The target is sulfide:quinone oxidoreductase from Pseudomonadota: MDIRPLDEALSASPQIAPEDLPAIAAQGFRSVISNRPDGEEPGQPSAEDLRQAAEAAGLAFAHVPVVGGAISDQDVADFREALANLPQPVFGFCRTGTRTTTLWALANAGAQTPENLIARAKSAGYDLGALRPRLEGAAS

The starting design is an 88-residue minibinder: MSEREKEVKKLLEELEKEEDDKKVIKLIIEIHKLEYYKELMEVLVEKYPKYKEELEDLRNEGKEEKYEDGLEVLLAQFVYELKQRAKR

Folding the sequences together gives this model.
């Protein structure tokens, strides 16, 4: 398991398997959010299988699928709303964790500077530098 | 050639010729869902040379996995810019 903290409320991760959910709960997470659409790769666990495994481990689950290269403002709004309704701390994932981290940065753009958001993402292993103009626009 | 490869090739050919920003955005999303990131960016660099330098920077990092992640972030910015232009 590859856990990459973004802030106190959310950590990002690459794709997980249903077998990982008990260990995620044991780490103290209260919820799981998936940003990965079903069917992206052969053998990819479905969101429904992950939801069942999460709930069996006592974790709340939300599925907010986004296409990484096409994250809309509505996607960001949906992600923010899902996070507001999930008990914290939240374990978020997609294929590599990049979409979750991008959504996190865009959702927080009004509360933190683009420089701080990019630096936090980089500390977690995600380079959001190319997104700076959009983060600047969202902060206004 | 697989069915998926045939679909992607058709979409890429359509993308090369399409001039309507809203239709371009739809094609980008379709191709991205099929995970042909390199092929998608090669077409986009030709249509929109503005991103050529950023693509070359990603390529020079030397790690294929990091290249795919960087492309995803770059596409998120690129599609946003197209949507702003389409609103005009």
């Amino acid at each position: 398991m590859d856990i990459r903290p973004l802030d106190e409320a959310l950590s990002a991760s690459p794709q997980i398997a249903p077998e990982d959910l008990p260990a995620i709960a044991a780490q103290g997470f209260r919820s799981v959010i998936s940003n990965r659409p079903d069917g992206e790769e052969p053998g990819q666990p479905s969101a429904e299988d992950l939801r069942q495994a999460a709930e069996a481990a006592g974790l709340a689950f939300a599925h907010v699928p986004v296409v990484g290269g096409a994250i809309s403002d509505q996607d960001v709004a949906d992600f923010r709303e899902a996070l507001a309704n999930l008990p914290q701390p939240v374990f978020g994932f997609c294929r590599t964790g990049t979409r979750t981290t991008t959504l996190w940065a865009l959702a927080n753009a009004g509360a933190q500077t683009p420089e701080n958001l990019i630096a936090r993402a980089k500390s977690a292993g995600y380079d959001l530098g190319a997104l700076r103009p959009r983060l600047e626009g969202a902060a206004s | 050639m697989s069915e998926r490869e045939k679909e992607v090739k058709k979409l890429l050919e359509e993308l090369e010729k399409e001039e309507d920003d809203k239709k371009v955005i739809k094609l980008i999303i379709e191709i991205h869902k099929l995970e042909y990131y390199k092929e998608l960016m090669e077409v986009l660099v030709e249509k929109y040379p503005k991103y050529k330098e950023e693509l070359e920077d990603l390529r020079n990092e030397g790690k294929e996995e990091k290249y795919e992640d960087g492309l995803e972030v770059l596409l998120a910015q690129f599609v946003y810019e197209l949507k702003q232009r389409a609103k005009r």

The site includes a glycine-rich target loop from Val67 to Ala70, a polar patch around Arg95, Thr96 and Arg99, and a stretch from Asp127 to Arg134. The binder's fifth helix reaches all three, while its second helix flanks the loop.

Every structure and outcome here is computed, and none comes from a binding measurement. Each step changes binder residues in the running best, and only a predicted gain is carried forward.

## Step 1: position 73

What does alanine in place of Val73 do, where the fifth helix rests against target Leu128?

Predicted affinity decreases. No reliable pose emerges, but the shorter side chain probably gives up hydrophobic contact with the leucine.

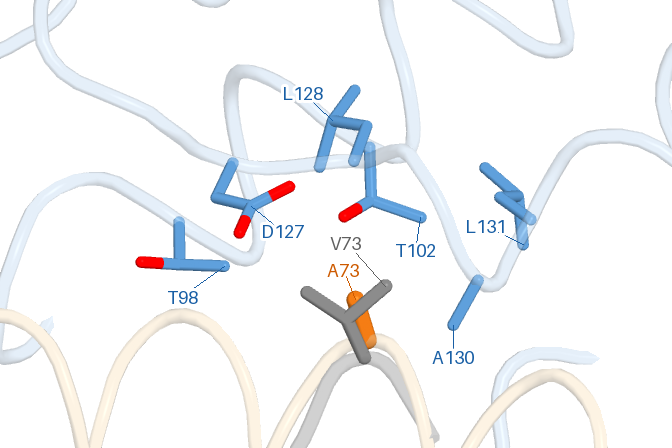
Alanine in place of Val73 near target Leu128 and Leu131, with the old side chain gray, the new one orange and target residues blue. The close-ups each come from a single predicted structure, whose polar contacts are dashed; the text counts only contacts that most of the models share.

## Step 2: position 80

Tyr80 lies against target Arg134, so how does leucine in its place fare?

The design is predicted to bind far worse, and its position is uncertain. A flat aromatic ring may support the arginine in a way that branched leucine cannot.

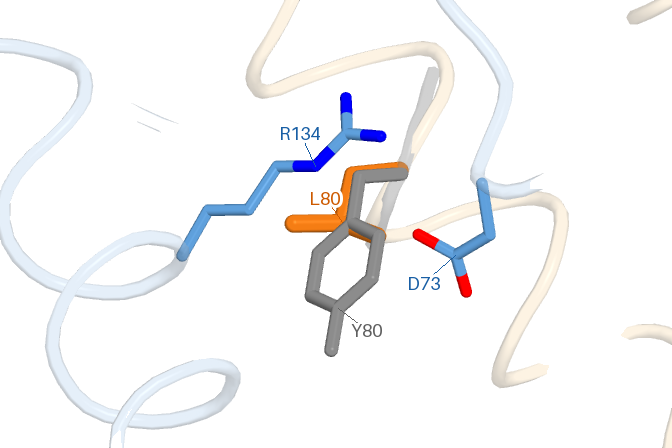
Leucine in place of Tyr80, overlaid on the earlier pose near target Asp73 and Arg134.

## Step 3: positions 29, 72, 77 and 80

What about tyrosine in place of Ile29, glutamine in place of Glu72, arginine in place of Gln77 and valine in place of Tyr80? Ile29 touches target Ala70, Glu72 pairs with target Arg99, and the other two meet target Arg134.

The predicted loss is large, with no dependable pose. Removing a salt bridge and adding positive charge near an arginine could both hurt, though neither is isolated.

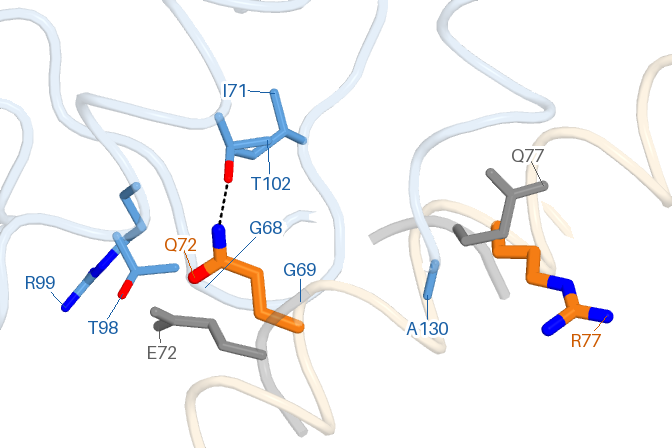
Glutamine in place of Glu72 and arginine in place of Gln77, near target Gly68, Arg99 and Ala130.

## Step 4: positions 35, 77, 79 and 80

What follows from leucine in place of Glu35, valine in place of Gln77, alanine in place of Val79 and phenylalanine in place of Tyr80? Glu35, in a loop, grazes target Glu40, and Val79 grazes target Gly69 and Ala70. Gln77 and Tyr80 contact target Arg134.

Predicted binding is much weaker, and the new contacts are unresolved. One possible cost is that valine cannot reproduce Gln77's hydrogen bond to the target backbone.

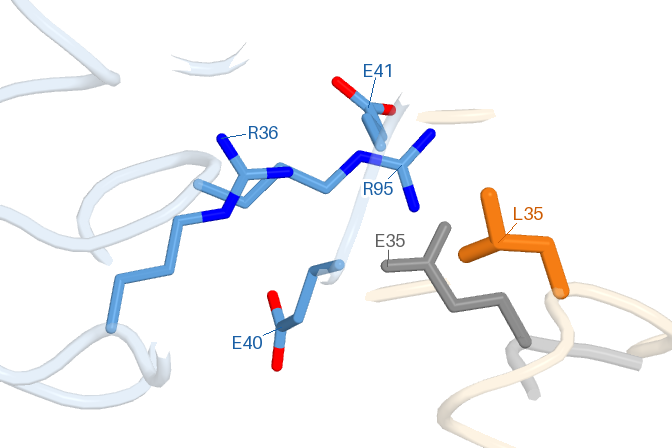
Leucine in place of Glu35, overlaid on the earlier pose near target Glu40 and Arg95.

## Step 5: positions 74, 77, 79 and 83

How about phenylalanine in place of Leu74 and Lys83, with isoleucine in place of Gln77 and Val79? Gln77 sits against target Leu131, Pro133 and Arg134. Leu74, Val79 and Lys83 only brush the target, at Ala130, the glycine-rich loop and Ser72 respectively.

This is expected to be a far weaker binder, and it cannot be placed with confidence. Losing the polar glutamine is again a suspect, but any of the changes could contribute.

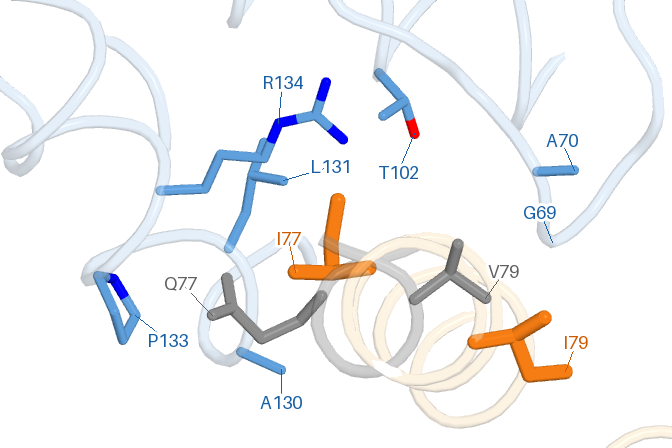
Isoleucine in place of Gln77 and Val79, near target Ala70, Leu131 and Arg134.

## Step 6: position 79

What does isoleucine in place of Val79 do alone, where valine just reaches target Gly69 and Ala70?

Predicted affinity increases, making this the running best. Ile79 settles against target Ala70, probably because its extra carbon closes a gap. Binder Ala76 takes over from His32 in packing against target Gly69, and His32 gains a hydrogen bond to the backbone of target Gly68.

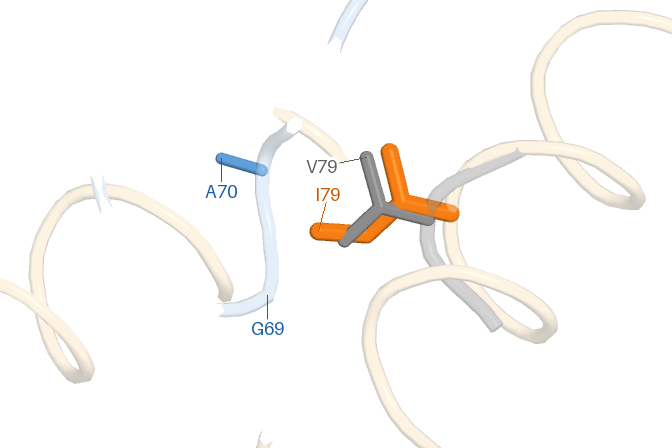
Isoleucine in place of Val79, beside target Gly69 and Ala70.

## Step 7: position 76

What happens with valine in place of Ala76, which touches target Gly69 and hydrogen-bonds through its backbone to that glycine and target Arg134?

Predicted binding is about the same, so alanine stays. Valine reaches target Ile71, Thr102 and Leu131, but the Arg134 bond disappears and binder His32 leaves target Val67. These effects may cancel.

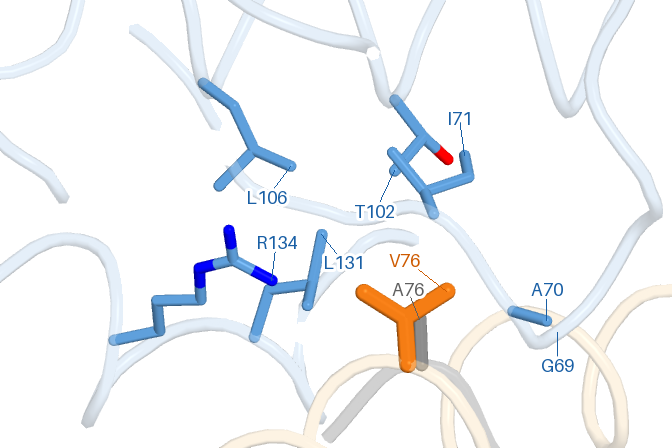
Valine in place of Ala76, among target Gly69, Ile71, Thr102 and Leu131.

## Step 8: position 76

And serine in place of Ala76, against the same target glycine?

The result is a predicted loss, without a trustworthy pose. In this setting, the hydroxyl may shed water without finding a hydrogen-bond partner.

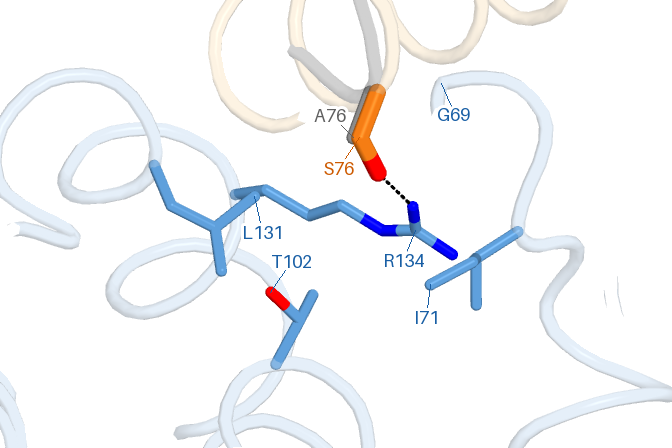
Serine in place of Ala76, near target Gly69, Ile71 and Leu131.

## Step 9: position 79

What comes of glycine in place of Ile79, which leans on target Ala70?

The design is predicted to bind worse. Gly79 makes no lasting contact, and binder Ala76 stops packing against target Gly69, suggesting that a side chain at 79 helps seat the helix on the loop.

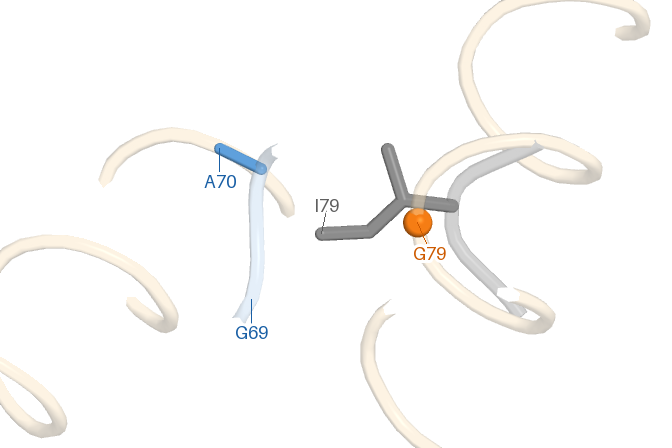
Glycine in place of Ile79, beside target Gly69 and Ala70.

## Step 10: position 75

Leu75 covers target Gly69, so what does valine in its place do?

Predicted affinity decreases sharply, leaving no clear pose. Glycine offers no side chain to meet halfway, so leucine's longer reach may be needed.

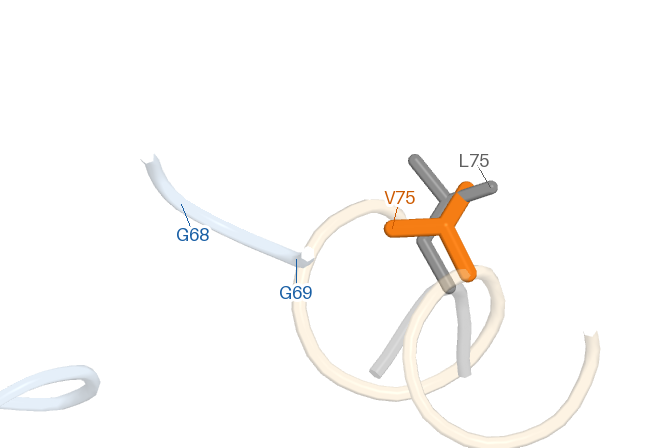
Valine in place of Leu75, beside target Gly68 and Gly69.

## Step 11: positions 35, 68, 73 and 81

What about glutamine in place of Glu35 and Glu81, lysine in place of Glu68 and glycine in place of Val73? The first two skim target Glu40 and Pro133 respectively, Glu68 pairs with target Arg95, and Val73 touches target Leu128.

A large predicted loss follows, with the arrangement uncertain. Lysine could repel the arginine, and glycine could loosen both helix and packing, but their effects cannot be separated.

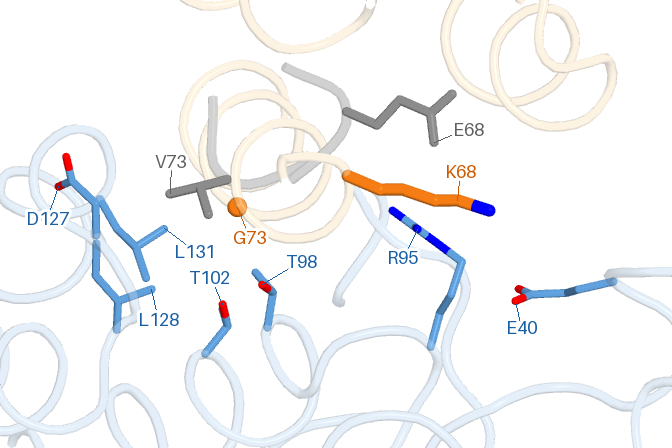
Glycine in place of Val73 and lysine in place of Glu68, overlaid on the earlier pose near target Arg95 and Leu128.

## Step 12: position 72

What is the effect of alanine in place of Glu72, which touches target Gly68 and forms a salt bridge with target Arg99?

Predicted binding is far weaker. No convincing pose is available, but alanine plausibly lacks both the reach and the negative charge that suit this patch.

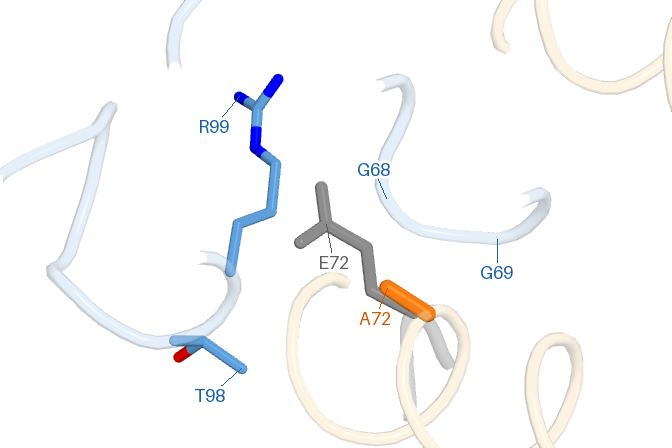
Alanine in place of Glu72, near target Gly68 and Arg99.

## Step 13: positions 25, 32, 54 and 76

What follows from lysine in place of Ile25 and His32, tyrosine in place of Glu54 and serine in place of Ala76? Ile25 and Glu54 have no regular target partner, His32 meets target Val67 and Gly68, and Ala76 meets target Gly69 and Arg134.

The design is predicted to bind better and becomes the running best, in a shifted pose. Lys25, on the second helix, forms a salt bridge with target Asp75, touches target Val67 and hydrogen-bonds to the backbone of target Ala70. Tyr54, on the fourth helix, lies across target Asp127, Gly129 and Ala130. Lys32 keeps the bond to target Gly68, and Ser76 rests on target Gly69.

The wider interface may outweigh the contacts lost between binder Glu68 and target Arg95 and between binder Gln77 and target Arg134. No single change earns the credit, but serine, unfavorable alone, is tolerated in this company.

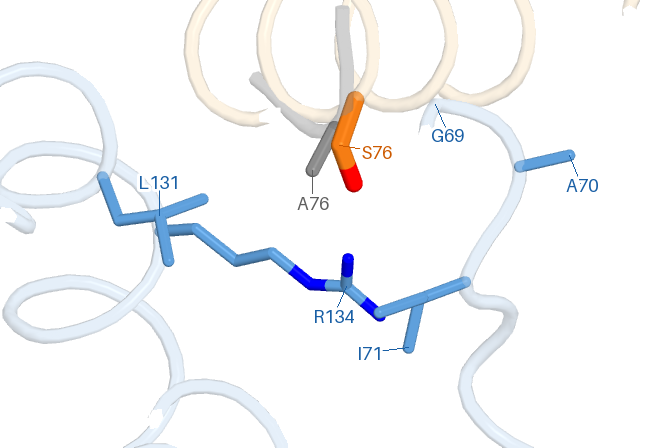
Serine in place of Ala76, near target Gly69, Ala70 and Ile71.

## Step 14: position 28

How does valine in place of Ile28 fare, where the second helix now meets target Gly69 and Ala70?

It brings a predicted gain and is kept. Both contacts remain, binder Lys66 pairs with target Asp127, and binder Ser76 gains a backbone hydrogen bond with target Gly69. The smaller side chain may let the loop fit more closely.

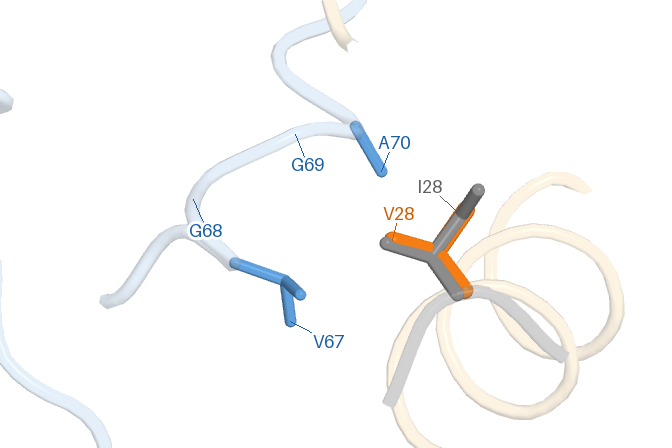
Valine in place of Ile28, beside target Val67 through Ala70.

## Step 15: position 76

What about valine in place of Ser76, which sits on target Gly69 and hydrogen-bonds to the target backbone there and at Ile71?

Predicted affinity is essentially unchanged, so serine stays. Valine packs against target Gly69, Ile71 and Leu131, apparently trading hydrogen bonds for hydrophobic contact of similar worth.

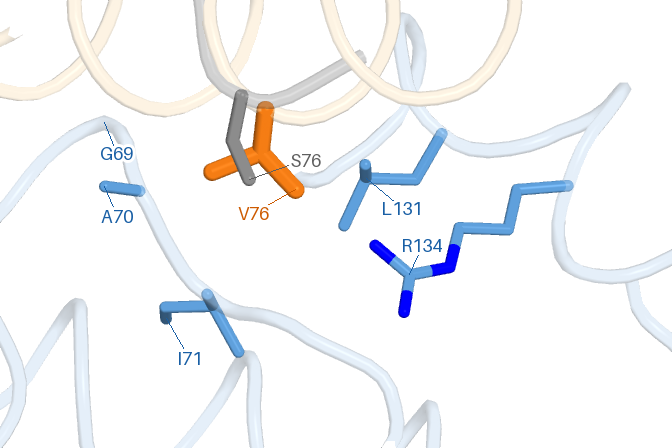
Valine in place of Ser76, among target Gly69, Ile71 and Leu131.

## Step 16: position 82

What does methionine in place of Leu82 do, at a fifth-helix position with no consistent target contact?

Predicted binding is stronger, and the change joins the running best. Methionine makes no consistent contact either. Binder Lys25 gains a hydrogen bond to target Ser72 and binder Tyr51 meets target Pro133, while salt bridges to target Lys122 and Asp127 disappear. These mixed shifts offer no clear explanation.

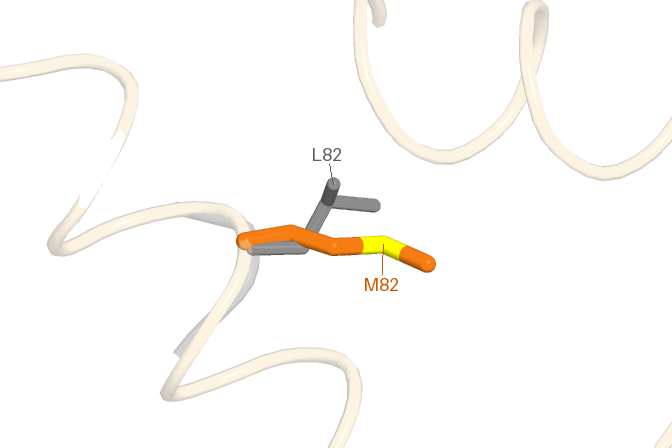
Methionine in place of Leu82, with no target residue near enough to draw.

## Step 17: position 38

What does glutamate in place of Lys38 do, at a third-helix position that also lacks a target partner?

The design is predicted to bind much worse. Glu38 stays off the interface, while the recent contacts with target Ser72 and Pro133 give way to others. The contacts do not explain a loss this large.

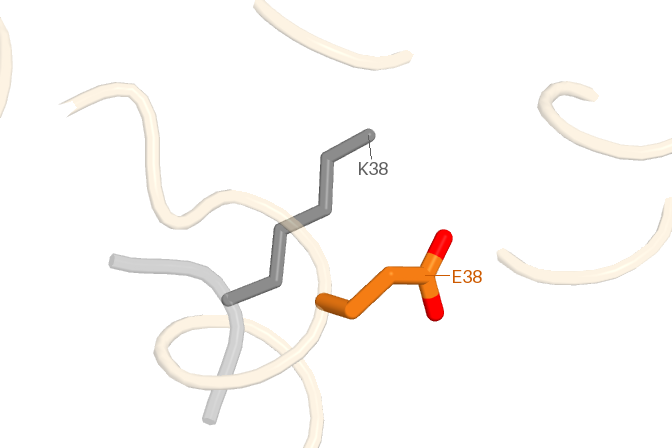
Glutamate in place of Lys38, with no target residue close enough to show.

## Step 18: position 28

What happens with tyrosine in place of Val28, which nestles against target Gly69 and Ala70?

Predicted affinity decreases greatly. Tyrosine touches target Val67 and hydrogen-bonds to the backbone of target Gly69, but binder Lys25 and Lys32 lose their bonds to target Ser72 and Gly68. The bulky ring probably disturbs its neighbors' fit.

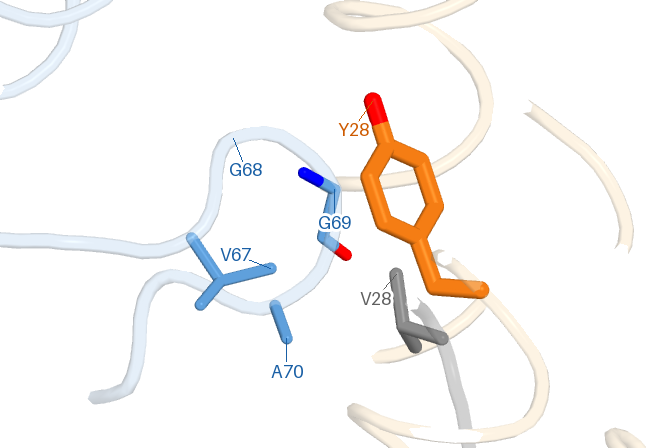
Tyrosine in place of Val28, beside target Val67 through Ala70.

## Step 19: position 69

How about histidine in place of Asp69, which forms a salt bridge with target Arg95 and hydrogen bonds with target Thr96 and Thr98?

This is expected to be a much weaker binder. Histidine keeps target Thr98 and reaches target Tyr126 and Asp127, but loses the other two partners. A short, negative side chain likely suits this patch better.

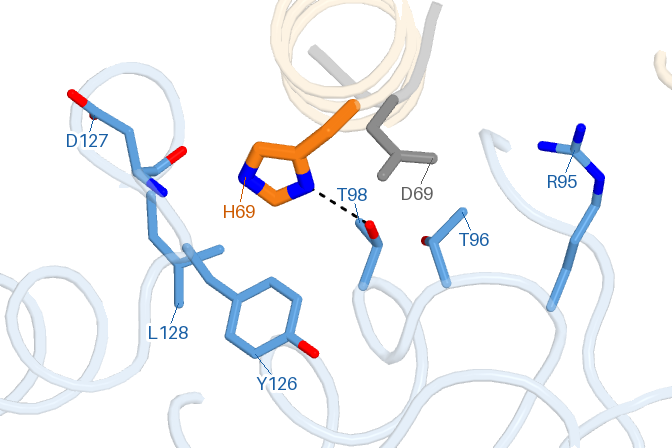
Histidine in place of Asp69, near target Arg95, Thr96, Thr98 and Tyr126.

## The resulting design

The best design overall comes from step 16 and is predicted to bind far better than the start, with a confidently modelled interface: MSEREKEVKKLLEELEKEEDDKKVKKLVIEIKKLEYYKELMEVLVEKYPKYKEYLEDLRNEGKEEKYEDGLEVLLSQFIYEMKQRAKR

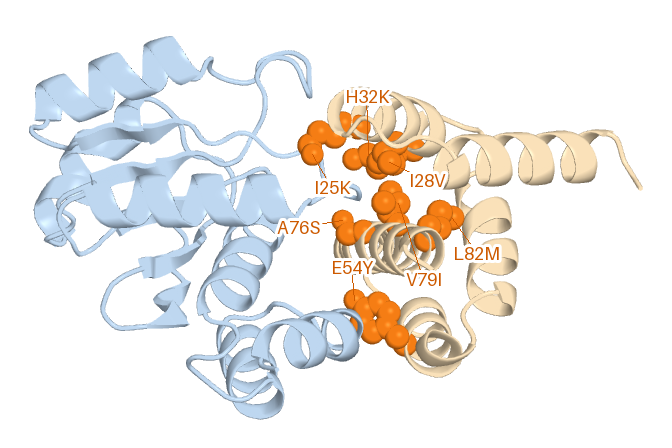
The whole final complex, with the target pale blue, the binder pale orange and side chains that differ from the start as orange spheres.

What does this target want from a binder? Around its glycine-rich loop, the predictions favor hydrophobic side chains of well-matched size: binder Val28, Leu75 and Ile79. Binder position 76 accepts alanine, valine or, in suitable surroundings, serine. Facing the target's arginine and threonine patch, the predictions favor acidic binder residues, Asp69 and Glu72. Along the stretch from target Leu128 to Arg134, they favor the binder's hydrophobic Val73 and aromatic Tyr80. Binder Lys25, Lys32, Tyr54 and Gln77 add hydrogen bonds to the target backbone, although the evidence for each comes only from combined changes.

The predictions argue against shrinking binder positions 73, 75 or 79, removing the ring at 80, neutralizing 69 or 72, or crowding 28 with a large ring. They also favor methionine at 82 and lysine over glutamate at 38, so positions away from the interface deserve attention too.